The starting design is a 92-residue minibinder directed at D-ribose pyranase from Thermotogae. It lays its first helix across strands and a helix of the target, with support from its second helix.

Target: MKKVGILNSEISKIVADMGHMDTLAVVDLGFPIPQGVKKVDLVVDRGKPGLMEVIEILLRELKVERIILAKEMDEKSIQTKQELLKLIEKMNGPVEVVTVPHKEFKEMSKNVKGIIRTGADIPYSNVILVGGVIF

Starting design: SLANVIRVQGQINIEQILVKVPKMDIPENKVELVRKKRDGASKGSIQKTADMIPANIAALARTKATIKALKKELVRAKAEYALDVATGHHHN

In silico complex, binder last:
């Protein structure tokens, strides 16, 4: 069996296939997932798994150069945004943070390599991770 | 391959959405800066808004350059796929 790294086989494949500028969305429980995009549904129950624990696992193996968040987080879920940025800085180092209206975030999600659904139940607990390089 | 054409097109579509953000933010930053100076906001608050302007100008230029580079990559990817189809070496 695998002893270390990302143990989920679908997520491991997505991360292994991600090149520079490829995108991966990690979304909350209520996010409308578009047709025709690869979906990985991790939800067991409300809040399970949480956003931060899924992001932490991804950042063990994924280099990120940019993240995209909804502007609405600043008013509706600022604490979640701050926790997310702190986690990413700790595990990945500096990233470019781009905020867009949630409407535009949903439109972008139609073009991502995959979407991971979490049990997160705090409004706008969604992020698009943009793949960087290690060289 | 056709998969590579679709991937590059998806990246272009995302960047074309992203380019709208600094285009909208730059004029808003300039208006806000004028208002903060007029209203006697703190020096730190004024400087934070002032710093957003060159940051957004740089982001706009970088995003436009990225779109330009991706469009060149798309042309090459389409040409490679067309050649693969013509020679029977294509994949989905």
């Amino acid at each position: 069996m695998k002893k270390v790294g990302i143990l989920n086989s679908e997520i491991s494949k997505i991360v292994a296939d991600m090149g520079h500028m490829d995108t991966l969305a990690v979304v909350d429980l209520g996010f409308p997932i578009p047709q025709g995009v690869k979906k990985v549904d991790l939800v067991v129950d409300r809040g399970k798994p949480g956003l931060m624990e899924v992001i932490e696992i991804l950042l063990r193996e994924l280099k990120v150069e940019r993240i995209i968040l909804a502007k609405e987080m600043d008013e509706k879920s600022i604490q979640t945004k701050q926790e997310l940025l702190k986690l990413i800085e700790k595990m990945n180092g500096p990233v470019e943070v781009v905020t867009v209206p949630h409407k535009e975030f949903k439109e972008m999600s139609k073009n991502v390599k995959g979407i991971i659904r979490t049990g997160a139940d705090i409004p706008y607990s969604n992020v698009i991770l943009v793949g960087g390089v290690i060289f | 391959s056709l998969a590579n054409v679709i991937r590059v097109q998806g990246q272009i579509n995302i960047e074309q959405i992203l380019v709208k953000v600094p285009k909208m933010d730059i004029p808003e930053n300039k208006v806000e800066l004028v208002r903060k100076k007029r209203d006697g906001a703190s020096k730190g608050s004024i400087q934070k808004t002032a710093d957003m302007i060159p940051a957004n100008i740089a982001a706009l230029a970088r995003t436009k350059a990225t779109i330009k580079a991706l469009k060149k990559e798309l042309v090459r990817a389409k040409a490679e796929y067309a050649l693969d189809v013509a020679t029977g070496h294509h994949h989905n």

Binder I14, I17 and L18 form a nonpolar centre around target M108, flanked by salt bridges from binder R7, E15, D25 and R62. All structures and outcomes here are computed predictions, and none has been measured. Each variant is compared with the template, the best design up to that point.

## Position 18

L18W replaces a leucine lying against target I68 and M108. The modelled interaction becomes much weaker, and the binder cannot be placed reliably. The indole is probably too large for this space.

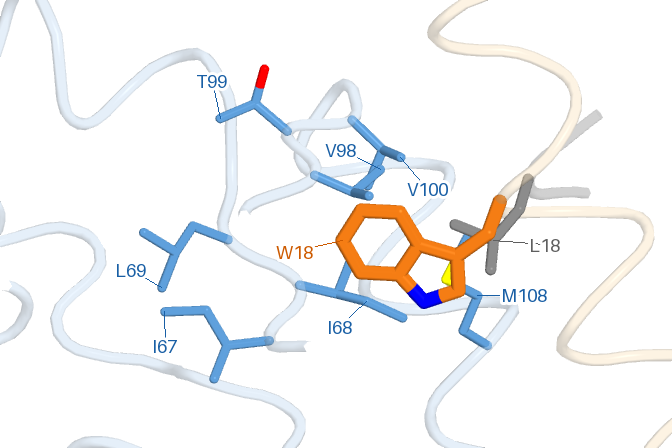
L18W overlaid on the template's pose near target I68, V98 and M108, with the old side chain gray, the new one orange and the target blue. Here and below, any dashes link polar atoms that lie close in one sampled model; the text counts only contacts that most of the models share.

## Position 11

Q11Y alters a glutamine that touches target M21 and hydrogen-bonds to target D22. The modelled interaction is essentially unchanged, so the template stays. Tyrosine keeps both contacts, apparently doing the same job, while binder K20 gains a salt bridge to target E104.

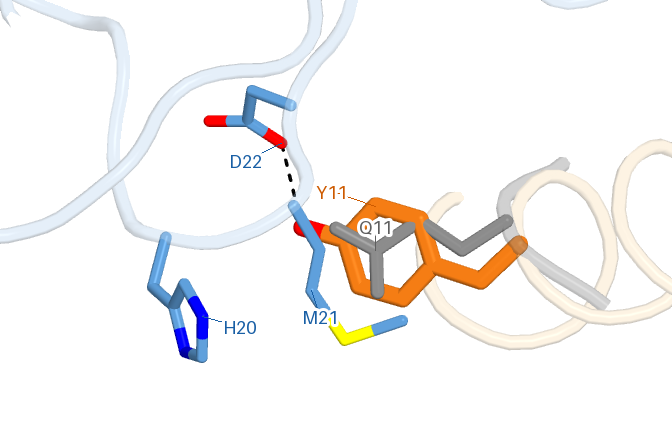
Q11Y beside target H20, M21 and D22.

## Position 10

G10D adds a side chain where glycine only grazes target N111. The modelled interaction strengthens, and this variant becomes the template. Aspartate rests against N111 and hydrogen-bonds to it, while binder N13 loses its own bond there. The closer contact may help, as may removing a flexible glycine from the helix.

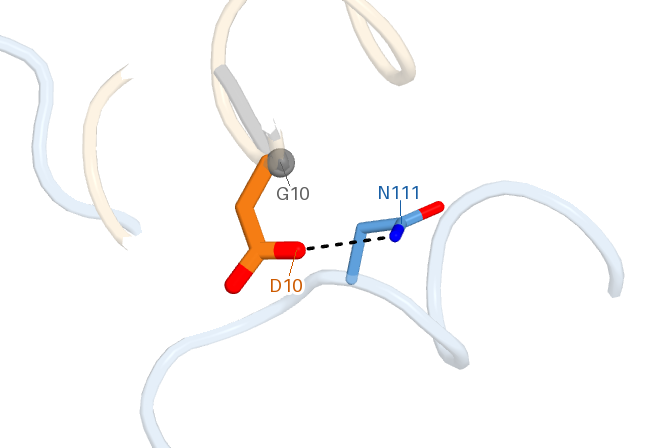
G10D beside target N111.

## Position 15

E15I replaces the glutamate paired with target R66. A much weaker modelled interaction results. Isoleucine hardly reaches the arginine and cannot balance its charge, which suggests that the salt bridge matters.

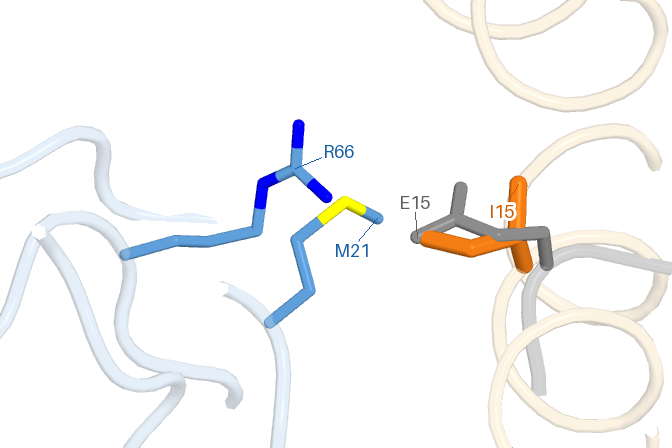
E15I near target M21 and R66.

## Positions 10, 11, 14 and 25

D10N/Q11L/I14F/D25Y changes the residues that meet, respectively, target N111; M21 and D22; T23, M108 and N111; and K71. The modelled interaction grows stronger, and all four replacements are carried forward.

F14 contacts target T23, M108, V112 and I128, L11 stays against M21, and Y25 lies along K71. The former polar bonds at positions 10, 11 and 25 disappear, but binder R7 gains a hydrogen bond to the backbone of target H20, and binder V21 and M24 reach target P101. Broader nonpolar contact may explain the gain, though no single replacement can be credited.

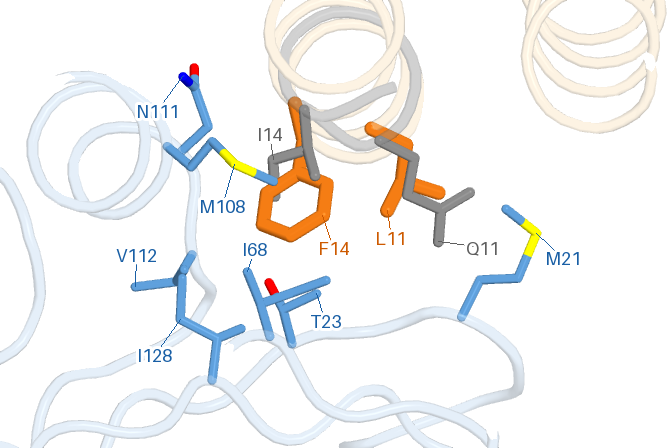
I14F and Q11L among target M21, T23, M108, V112 and I128.

## Position 22

P22Y replaces a proline that makes no lasting target contact. This strengthens the modelled interaction and gives a new template. Tyrosine merely brushes target V98, but binder F14 now also reaches target I68 and V130, and binder K20 pairs with target E104. The benefit is probably indirect: proline disrupts helical hydrogen bonding, and its removal may let the helix settle.

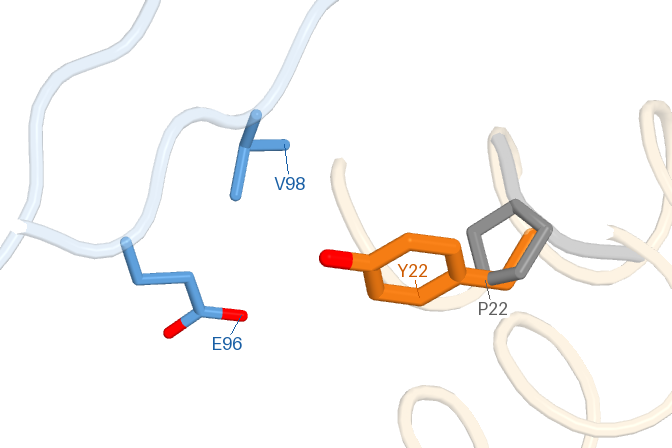
P22Y near target E96 and V98.

## Position 11 revisited

L11W enlarges the leucine resting on target M21. The modelled interaction weakens sharply. Tryptophan still touches M21, but binder R7 loses its salt bridge to target D22, N13 its bond to target N111, and F14 its contact with target V130. Since tyrosine was tolerated in an earlier template, the wider indole may be what nudges the helix aside.

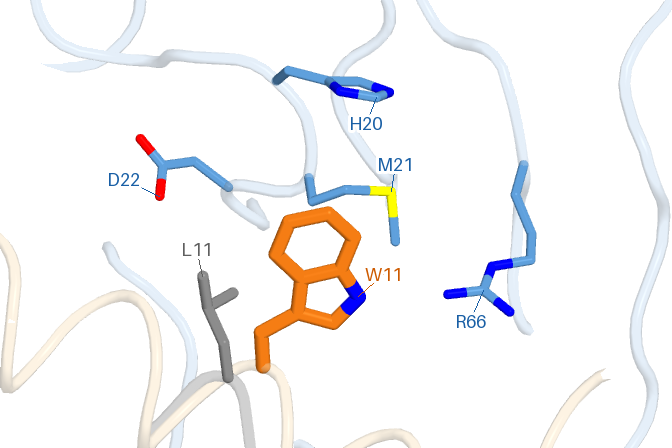
L11W among target H20, M21, D22 and R66.

## Positions 7, 17, 21 and 62

In R7G/I17V/V21Q/R62Y, the outgoing arginines pair with target D22 and E96, while I17 and V21 cover the target from V100 to M108. The modelled interaction is far weaker, with no dependable placement. Lost charges and poorer nonpolar coverage could both contribute.

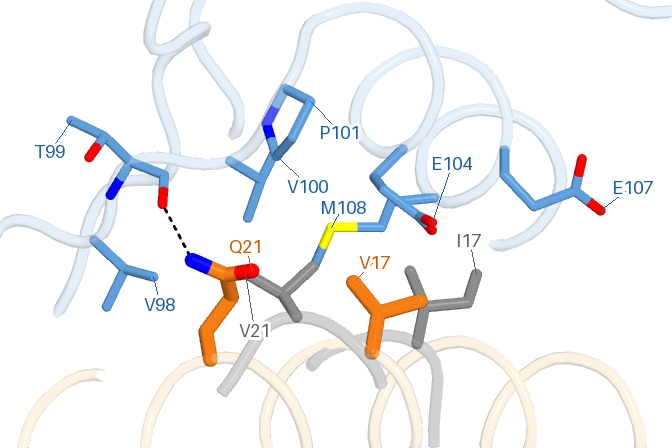
V21Q and I17V near target V100, P101, E104, E107 and M108.

## Position 14

F14I restores isoleucine where phenylalanine touches target T23, I68, M108, V112, I128 and V130. The strength of the modelled interaction hardly moves, and F14 is retained. Isoleucine contacts only T23 and N111, with binder N13 also settling against N111. The contacts do not explain why so much can be lost at so little cost.

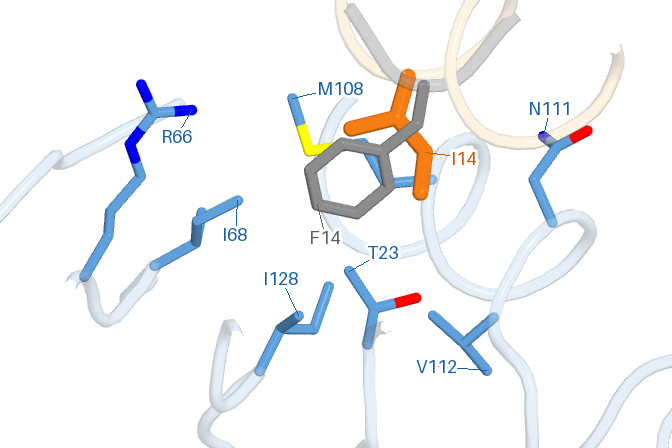
F14I among target T23, I68, M108, N111, V112 and I128.

## Positions 7, 11, 15 and 18

R7Q/L11D/E15R/L18V alters the partners of target D22, M21, R66 and M108, respectively. The modelled interaction falls off steeply, leaving the binder's position uncertain. Placing arginine opposite R66 and a carboxylate against nonpolar M21 is likely unfavorable, although the effects cannot be separated.

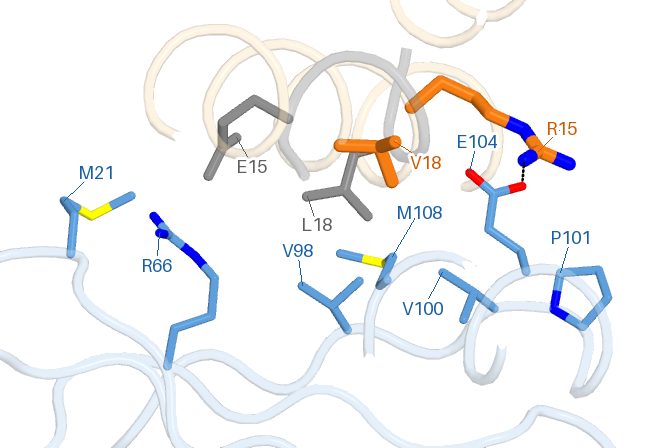
L18V and E15R near target R66, V98 and M108.

## Positions 13, 18, 28 and 62

N13T/L18F/E28Y/R62H affects a hydrogen bond to target N111, contact with M108, a glancing touch on K71 and the salt bridge to E96. The variant's modelled interaction is much weaker. F18 adds contacts with target I68 and V98, but T13 only touches N111, Y28 stays marginal and H62 leaves E96. Binder R7 and F14 also lose contacts, so the ring at 18 may displace the helix.

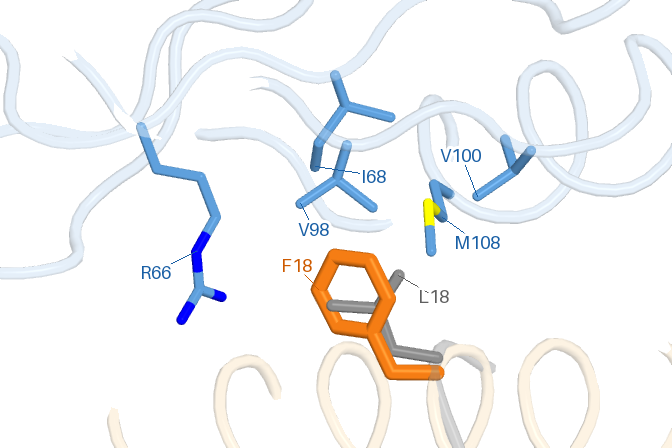
L18F among target I68, V98, V100 and M108.

## Position 20

K20Q replaces a lysine that forms salt bridges with target E104 and E107. The modelled interaction holds about level, and the template is kept. Glutamine finds no stable partner, so these bridges seem to add little, perhaps because water competes for them.

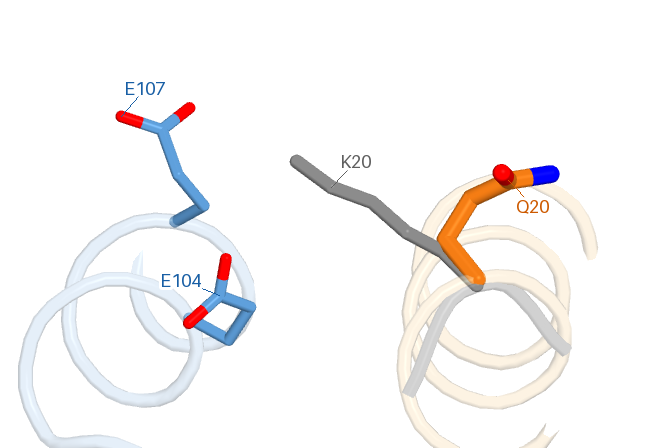
K20Q near target E104 and E107.

## Positions 7, 18, 25 and 70

In R7W/L18I/Y25W/L70F, the original R7 engages target H20 and D22, and L18 touches M108. Y25 meets target K71 and P101 and hydrogen-bonds to the T99 backbone, while L70 skims M21. The modelled interaction weakens greatly, and no trustworthy arrangement emerges. Added bulk and the loss of arginine's charge are plausible causes.

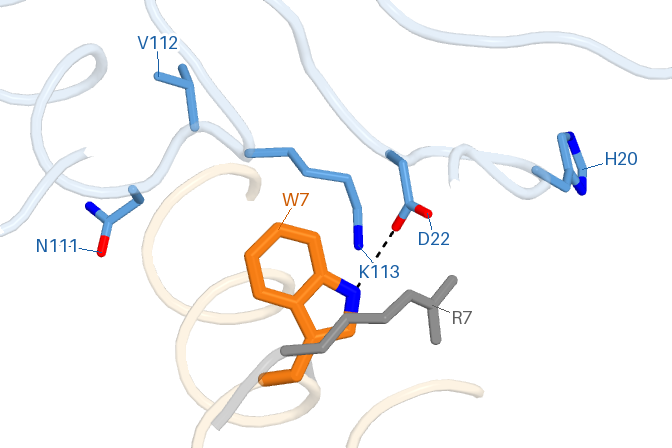
R7W near target H20, D22 and V112.

## Positions 15, 18, 24 and 25

E15V/L18Q/M24S/Y25H replaces the binder's partners for target R66, M108, P101 and K71. The result is a far weaker modelled interaction. V15 and S24 lose hold of the target, Q18 only grazes it, and H25 keeps just the bond to the T99 backbone. A new hydrogen bond from binder Y22 to target E96 apparently cannot offset the lost salt bridge and nonpolar contact.

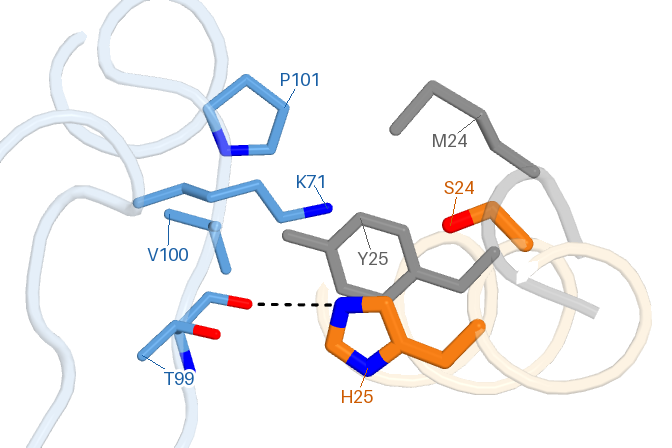
Y25H and M24S near target K71, T99 and P101.

## Position 62

R62Q changes the second-helix arginine paired with target E96. Little happens to the modelled interaction, and R62 stays. Glutamine makes no persistent contact, implying that this bridge is dispensable and unlikely by itself to explain the earlier losses involving position 62.

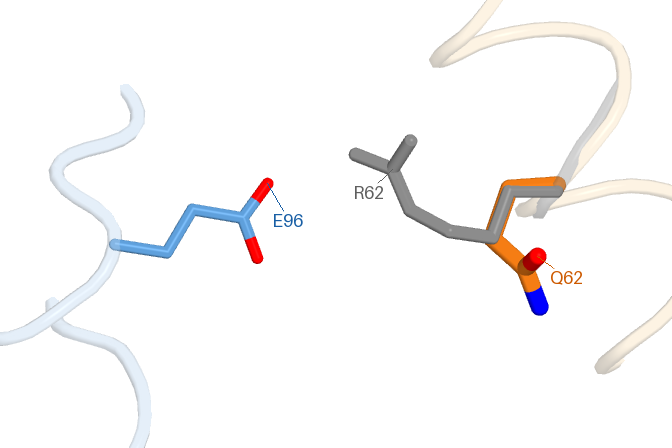
R62Q near target E96.

## Positions 15, 22, 24 and 70

E15P/Y22F/M24F/L70G alters the salt bridge to target R66, contact with P101, and light touches on V98 and M21. The modelled interaction becomes far weaker, with no credible docking. Proline is a likely contributor, since it both removes the charge and interrupts the helix.

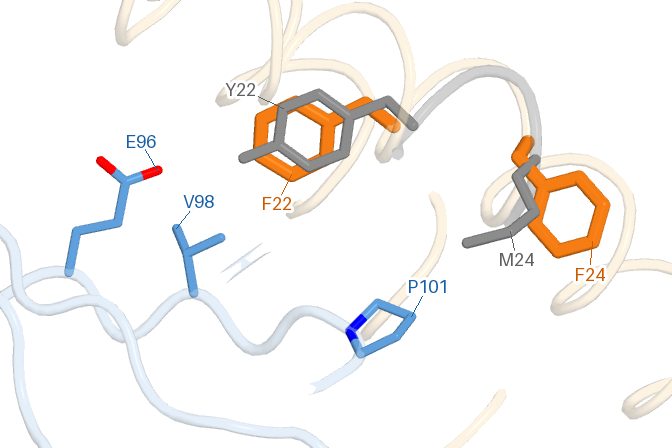
Y22F and M24F near target E96, V98 and P101.

## Positions 14, 15, 18 and 62

F14A/E15K/L18H/R62Q replaces two nonpolar residues around target M108 and the partners of target R66 and E96. The modelled interaction drops heavily, and the placement is unreliable. R62Q was harmless alone, which points to the depleted nonpolar centre, the lysine facing R66, or both.

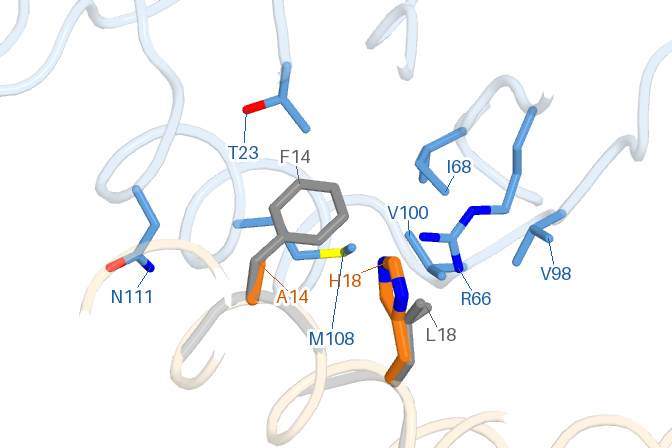
F14A and L18H overlaid on the template's pose near target T23, I68 and M108.

## What the predictions favor

The best design is the template established by P22Y. It differs from the start by G10N/Q11L/I14F/P22Y/D25Y, and its modelled interaction is much stronger, with a confidently predicted interface.

Final design: SLANVIRVQNLINFEQILVKVYKMYIPENKVELVRKKRDGASKGSIQKTADMIPANIAALARTKATIKALKKELVRAKAEYALDVATGHHHN

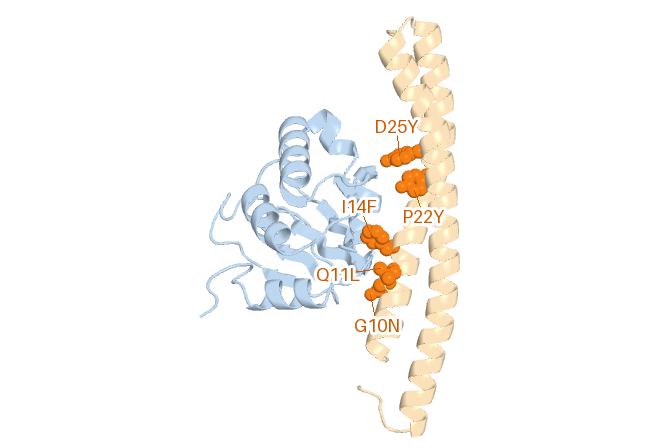
The final complex, with the target pale blue, the binder pale orange and side chains that differ from the start as orange spheres.

The predictions favor a proline-free interface helix with a nonpolar face over target M108. Binder position 14 accepts phenylalanine or isoleucine, whereas every variant that replaces L18 fares much worse, though only tryptophan was tried alone. An acidic residue at 15, facing target R66, is the best-supported charge pairing. Position 11 tolerates glutamine, tyrosine or leucine against target M21, and aspartate at 10 is preferred to glycine beside target N111, with asparagine serving in the final design.

Binder R7 at target D22, and I17, V21, M24 and Y25 along the target surface around P101 and E104, appear worth keeping, although they were changed only in combination. The salt bridges from binder K20 and R62 are individually expendable. The predictions argue against tryptophan at 11 or 18 and against giving up the negative charge opposite target R66.